Client: What is the target, and where is its site?

Consultant: It is a (2Fe-2S) ferredoxin domain-containing protein from an unclassified Variovorax, possibly just one domain of it. The site combines basic loops, part of a helix and a strand with a small nonpolar patch. All structures and binding outcomes here are computed, not measured.

Client: The target sequence is: MPASSPNPRIPNADALQTFKPRFAGLVAVCGDCQKRSSGPSKLKARDVQKELKRGLVRAPIRVRTVRCGCLGLCPKKAIAVGISAAGQPMLCAEVHNADEAAALPATVVAAWQP

The starting antibody Fv is: VH: QVQLVQSGAEVKKPGSSVKVSCKASGGSLSNYIISWVRQAPGQGLEWMGWISADEDMSNYAQKFQGRVIITADESSNTAYMELNSLKSEDTAVYYCAKELGLYDSSGYETGMNGLDIWGQGTMVTVSS VL: DIVLTQTPLSLPVSLGDQASISCRSSQSLLFSNGNSFLHWYLQKPGQSPKLLIYKASNRYSGVPDRFSGSGSGTDFTLKISRVEAEDLGVYFCSQDTFLHPITFGAGTKLELK

Backbone model:
Amino acid sequence: MPASSPNPRIPNADALQTFKPRFAGLVAVCGDCQKRSSGPSKLKARDVQKELKRGLVRAPIRVRTVRCGCLGLCPKKAIAVGISAAGQPMLCAEVHNADEAAALPATVVAAWQP
Amino acid sequence: QVQLVQSGAEVKKPGSSVKVSCKASGGSLSNYIISWVRQAPGQGLEWMGWISADEDMSNYAQKFQGRVIITADESSNTAYMELNSLKSEDTAVYYCAKELGLYDSSGYETGMNGLDIWGQGTMVTVSS
Amino acid sequence: DIVLTQTPLSLPVSLGDQASISCRSSQSLLFSNGNSFLHWYLQKPGQSPKLLIYKASNRYSGVPDRFSGSGSGTDFTLKISRVEAEDLGVYFCSQDTFLHPITFGAGTKLELK
């Protein structure tokens, strides 16, 4: 039964429609790092995400900060964070504590190029 | 045309709380970052905090941390600022204002462009 | 917090005069993209502030071209080439570098002599 039909409002049923969102980047906080035996014992991905949202919601490049699965980095005693923004190099960070989470927005924006 | 309309003037006693509303029209509140700014009589402007409704995130100036709560209700298209434990020095006009959104050459929205649309202000008087 | 120092605090003028208002920041507002995040507002008596100039030199929509902003980094100037009666009021500079709280200068009252 489930022939997966595209959205009926798309004129060509075989063509996936895409659109440009208002944000120009994604910040992905690994939710799996805290589940590993080598991961952090106190630091939680939700708290890292909260600090990044607070610091980046008004950043010069608009980004969305989300939780994700494994990024393949799996750092010791840290939460992995991937940062991608339009026109900018991909960055990663390994966040070990709340102070590093709070400082990461400034580091990210300082690395962004014109 | 976006407009921000605030609730009316209030007279309060020391130790009480005030909650000022800021209703957006001509646009969706979820598209804006709303700042709250106050102005004591004859004085300059003092930023209190901001809210982003679609990110469900707010941030407060350190001076007001613990006394101010800034919220938004998307269903009524209204932002709120509540200031607790009022003192006579909290007598001021309270403004809401939205951040100017501009687009870069790639069509992405940018911030840090100032506050372009302001509410009319709400006078809050704190006196015994 | 970033401190903005405006001078003068009071600026008496005659209509038709050129007016110049200074704003100095305690630290640089210049970003790597060449923008300085310094904005200018006018508050007329009994009204809300209105945005005039954003990012040092850009006129907001509907602002007459007799208003111009200049400067970069720490030193900024707002000029009015020919003051009109509707220009009277208090001018504020403001900064928003996103990593710091928004702050305002103390204001410059533009008033008739």

How do they meet?

Consultant: I number each chain sequentially, with H: for heavy, L: for light and no prefix for the target. In the model, acidic antibody residues pair with Arg22, Lys53, Arg58 and Arg64, while nonpolar ones cover Val57, Ala59, Pro60 and Val109. Each variant is compared with the template, the best design so far.

Client: What does H:Glu99Asp+H:Gly107Phe do?

Consultant: It is predicted to bind more weakly. H:Glu99 in CDR-H3 forms a salt bridge with Arg58, whereas aspartate, perhaps too short, makes no steady contact. Position 107 goes from grazing Lys20 to packing against Arg22, and H:Ser106 loses its backbone hydrogen bond to Lys20. Either mutation could be responsible.

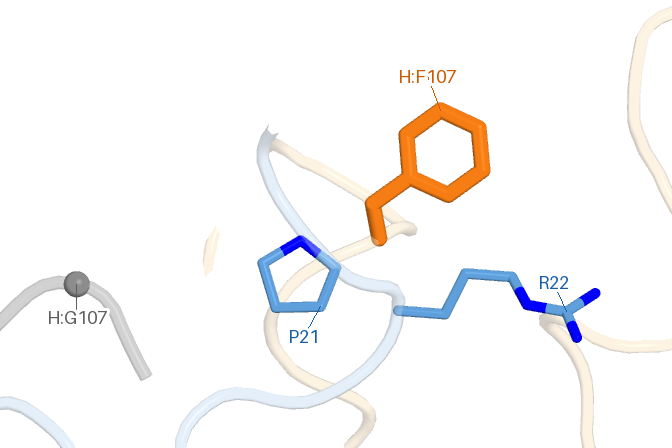
H:Gly107Phe near Pro21 and Arg22, with the old binder laid onto the new pose; in close-ups the old side chain is gray, the new one orange and the target's residues blue. Throughout, dashed lines are the polar contacts of just the one model drawn; the text goes by what most predictions agree on, which may be fewer bonds.

Client: And H:Glu109Ser+L:Ser32Tyr?

Consultant: Predicted affinity falls. H:Glu109 in CDR-H3 holds Arg22 through a salt bridge and a backbone hydrogen bond, and rests against Arg62. L:Ser32 in CDR-L1 only brushes Trp112 and Pro114. The variant has no reliable placement, so either lost charge or added bulk might be the cause.

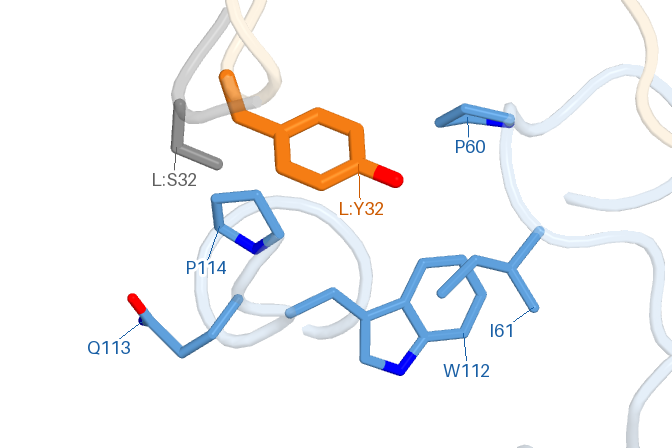
L:Ser32Tyr with the target's Pro60, Ile61, Trp112, Gln113 and Pro114.

Client: How about H:Glu55Asp+H:Met57Glu?

Consultant: It comes out far behind in the prediction. In the template's CDR-H2, H:Glu55 bridges Lys53 and Arg64, and H:Met57 lies against Lys50, Lys53 and Arg54. Acids look suited to these neighbors, yet no convincing pose emerges. Aspartate may not span both partners, though the pair leaves that open.

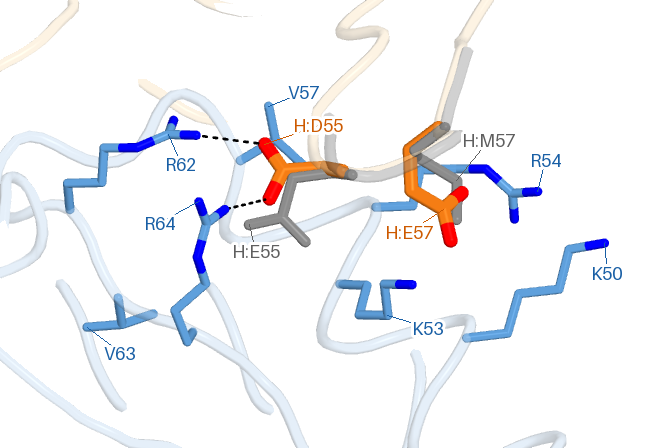
H:Glu55Asp+H:Met57Glu among target residues including Lys50, Lys53, Arg54 and Arg64.

Client: What happens with H:Glu109Leu+L:Ser32Arg?

Consultant: Predicted binding is greatly reduced, and the placement is uncertain. Leucine cannot form the salt bridge to Arg22, and arginine replaces a marginal serine, adding positive charge against a basic target. Both could plausibly hurt.

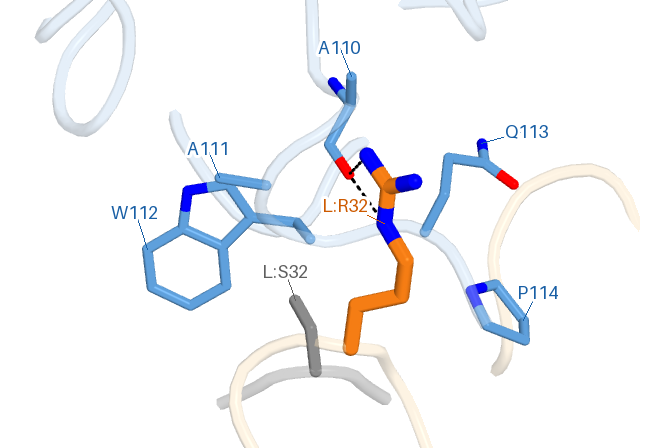
L:Ser32Arg beside the target's Ala110 through Pro114.

Client: What about H:Met57Glu+H:Gly111Tyr?

Consultant: Predicted binding is essentially unchanged. H:Glu57 keeps methionine's packing and adds salt bridges to Lys50 and Arg54. In CDR-H3, where glycine only skims the target, H:Tyr111 packs against Arg62 and hydrogen-bonds to it. The new contacts bring no net gain, perhaps because burying polar groups costs hydration. Glutamate being tolerated here points suspicion toward H:Glu55Asp in the earlier pair.

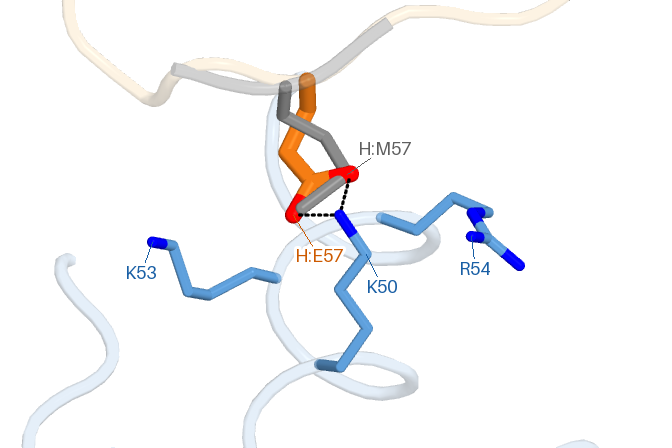
H:Met57Glu with the target's Lys50, Lys53 and Arg54.

Client: How does H:Asp54Ser+H:Tyr108Gly fare?

Consultant: It is predicted to impair binding. H:Asp54 in CDR-H2 pairs with Arg64, and H:Tyr108 in CDR-H3 covers Lys20, Phe23, Ala24 and Ala86. The variant gives up both a charge and a ring, and with no dependable pose I cannot divide the cost.

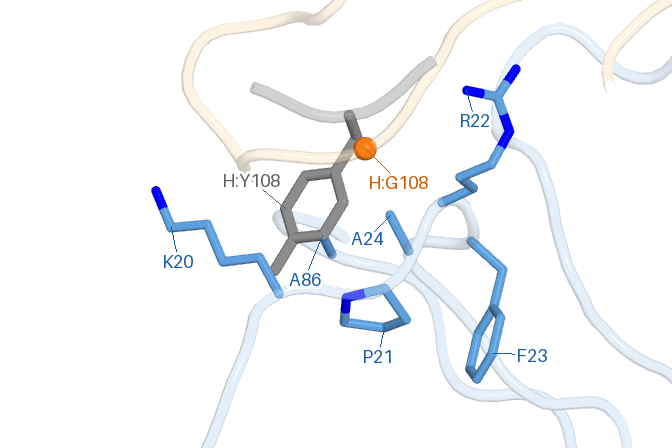
H:Tyr108Gly with the target's Lys20 through Ala24, and Ala86.

Client: And H:Ser52Phe+H:Met112Phe?

Consultant: Predicted affinity falls sharply. H:Ser52 in CDR-H2 sits at the edge of Val57, while H:Met112 in CDR-H3 fits against Ala59 and Pro60. The variant settles into no clear position, possibly because one or both rigid rings crowd the interface.

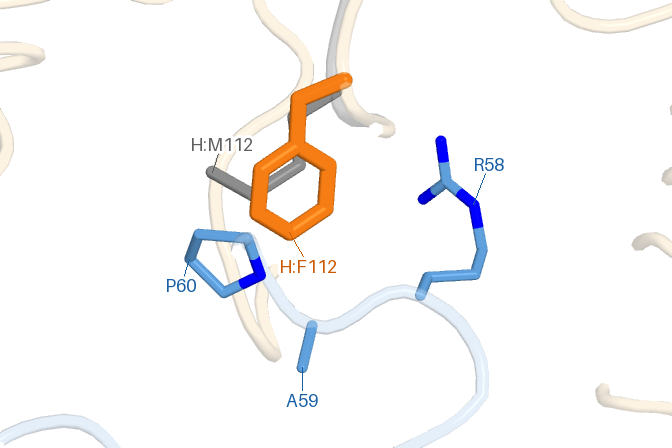
H:Met112Phe with the target's Arg58, Ala59 and Pro60.

Client: What does H:Glu109Ser do alone?

Consultant: It is predicted to bind more weakly, again without a trustworthy pose. So this mutation is costly even without a light-chain change. Serine presumably lacks the charge and reach that suit glutamate to Arg22 and Arg62.

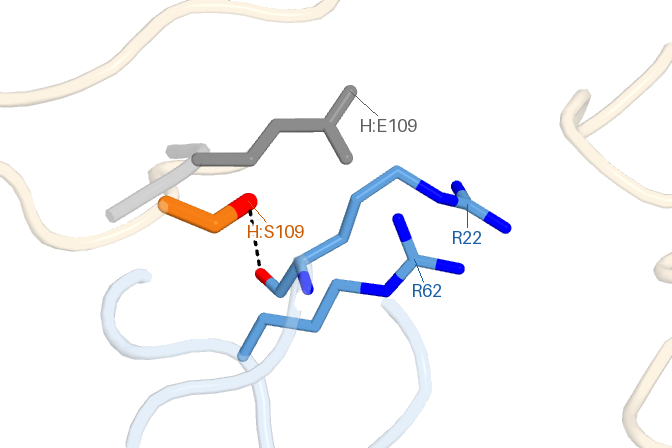
H:Glu109Ser with the target's Arg22 and Arg62.

Client: What about H:Tyr108Arg?

Consultant: This comes out behind in the prediction. Arginine still touches Ala24 and Ala86 but loses tyrosine's contacts with Lys20 and Phe23. A broad, neutral ring probably covers this patch better than a flexible positive side chain near a lysine.

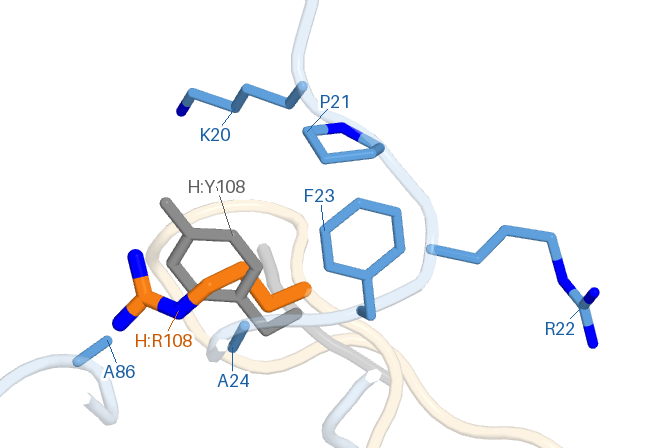
H:Tyr108Arg with the target's Lys20 through Ala24, and Ala86.

Client: How does L:Phe98His fare?

Consultant: Predicted affinity rises. In CDR-L3, phenylalanine lies against Gly55, Arg58, Ala59, Pro60 and Val109. Histidine keeps the last three, adds Pro105 and hydrogen-bonds to the backbone of Gly55. Elsewhere, L:Phe37 gains contact with Pro60. A compact polar ring seems to suit a nonpolar patch edged by exposed backbone. This variant becomes the template.

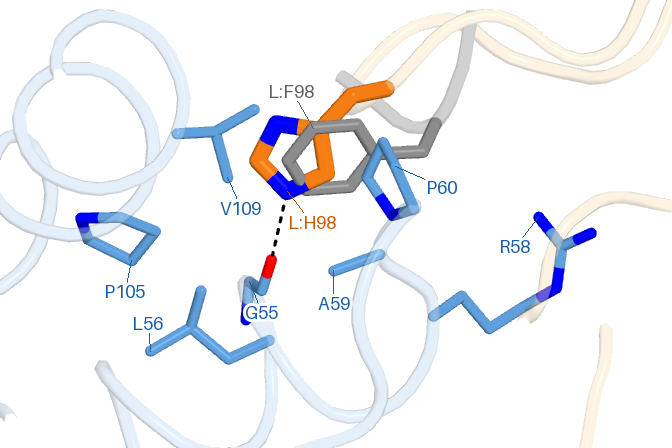
L:Phe98His among target residues including Gly55, Pro60, Pro105 and Val109.

Client: And H:Ser106Leu+H:Met112Leu?

Consultant: It is predicted to improve binding. Both CDR-H3 positions keep their contacts: 106 its backbone hydrogen bond to Lys20, and 112 its packing against Arg58, Ala59 and Pro60. Nearby, H:Glu109 and H:Gly111 gain backbone-to-backbone hydrogen bonds with Arg62 and Ala59 respectively, and H:Tyr108 touches Phe23. The loop may seat better, though neither leucine can be credited alone. Both join the template.

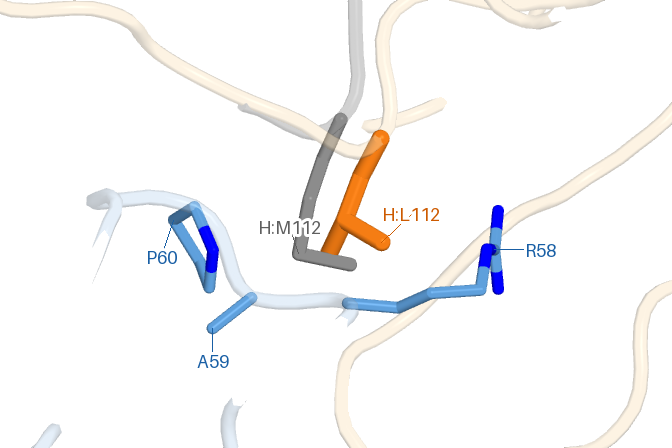
H:Met112Leu with the target's Arg58, Ala59 and Pro60.

Client: What happens with H:Glu99Lys+H:Tyr108Ala?

Consultant: It is predicted to bind far more weakly, with no credible pose. Lysine puts a like charge where glutamate pairs with Arg58, and alanine removes the ring covering Lys20, Phe23, Ala24 and Ala86. Repulsion and lost packing may both contribute.

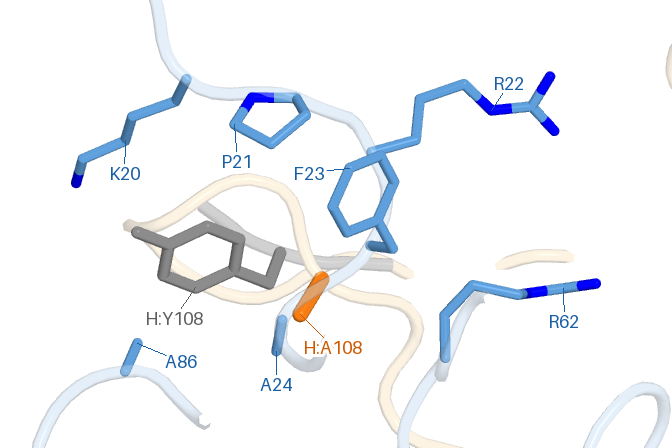
H:Tyr108Ala near the target's Lys20, Phe23, Ala24 and Ala86, with the variant laid onto the earlier design's pose.

Client: How about H:Glu55Val?

Consultant: Predicted binding is greatly reduced. Valine cannot keep the salt bridges to Lys53 and Arg64, and instead lies against Lys53, Arg54 and Val57. The antibody shifts, gaining some contacts but losing H:Asp54's bridge to Arg64 and H:Asn31's hydrogen bonds to Arg22. Glutamate appears to anchor the whole arrangement.

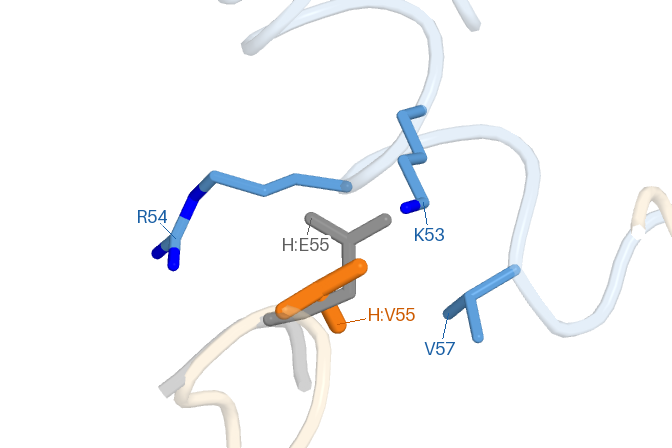
H:Glu55Val with the target's Lys53, Arg54 and Val57, the old binder laid onto the new pose.

Client: What does H:Leu106Tyr+L:His98Phe do?

Consultant: It comes out far behind in the prediction. Tyrosine keeps the backbone bond to Lys20 and adds contact with Gly87. Phenylalanine packs broadly but cannot hydrogen-bond to Gly55. The backbone bonds from H:Glu109 to Arg62 and H:Gly111 to Ala59 also vanish. Undoing the histidine probably contributes, but tyrosine's share is unknown.

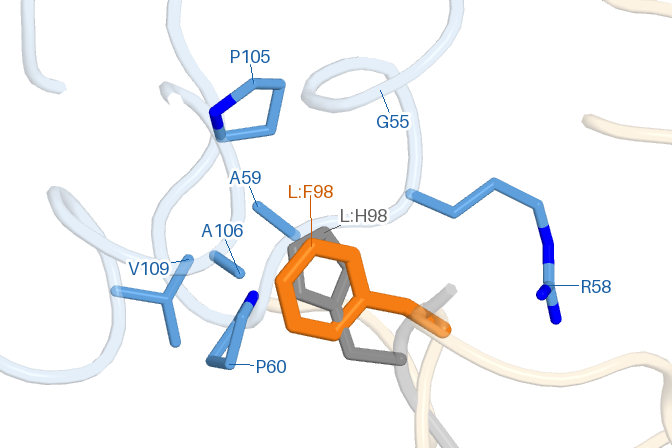
L:His98Phe among target residues including Gly55, Arg58, Pro60 and Val109.

Client: And L:His98Tyr?

Consultant: Predicted affinity falls. Tyrosine also hydrogen-bonds to the Gly55 backbone, but loses Pro105. H:Gly111 loses its bond to Ala59, and L:Phe37 its contact with Pro60. The hydrogen bond alone seems insufficient, and histidine's smaller ring may let its neighbors sit closer.

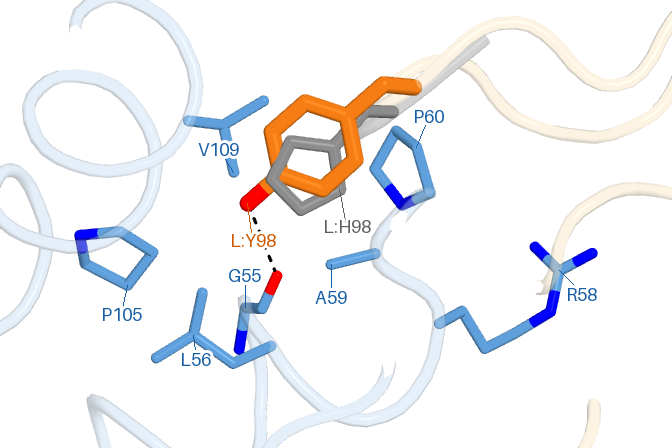
L:His98Tyr among target residues including Gly55, Pro60, Pro105 and Val109.

Client: Which design is best overall?

Consultant: The one carrying H:Ser106Leu+H:Met112Leu+L:Phe98His. It is predicted to bind much more tightly than the starting Fv, with moderate confidence in the modelled interface.

Its sequence is: VH: QVQLVQSGAEVKKPGSSVKVSCKASGGSLSNYIISWVRQAPGQGLEWMGWISADEDMSNYAQKFQGRVIITADESSNTAYMELNSLKSEDTAVYYCAKELGLYDSLGYETGLNGLDIWGQGTMVTVSS VL: DIVLTQTPLSLPVSLGDQASISCRSSQSLLFSNGNSFLHWYLQKPGQSPKLLIYKASNRYSGVPDRFSGSGSGTDFTLKISRVEAEDLGVYFCSQDTHLHPITFGAGTKLELK

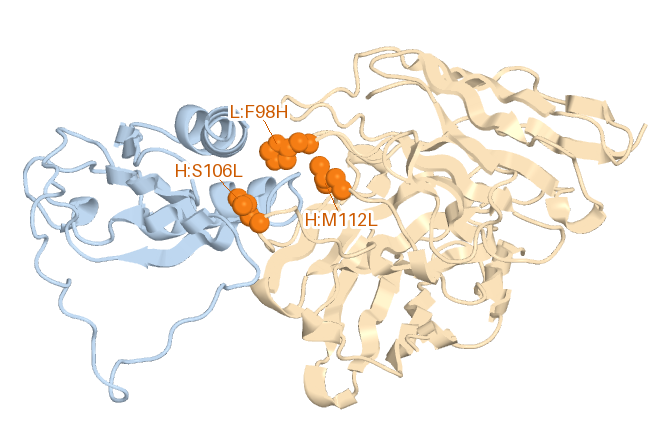
The whole final complex, with the target pale blue, the binder pale orange and the side chains that differ from the start as orange spheres.

Client: What does this target want from a binder?

Consultant: The predictions favor acids that reach its basic residues: H:Glu55 at Lys53 and Arg64, and H:Glu109 at Arg22 and Arg62. H:Glu99 and L:Asp96 at Arg58, and H:Asp54 at Arg64, fit that pattern, though none is tested alone.

They also favor H:Tyr108's ring over Phe23 and Ala24, and the compact, hydrogen-bonding L:His98 between Gly55 and Pro60. Leucines at H:106 and H:112 are favored as a pair, with CDR-H3 lying backbone to backbone against the target.

They argue against removing those anchoring acids, replacing H:Tyr108 or enlarging the ring at L:98. Shorter acids, added positive charge and bulky rings at H:52 or H:112 look risky, although that evidence comes mostly from paired mutations. Extra contacts alone do not ensure tighter predicted binding.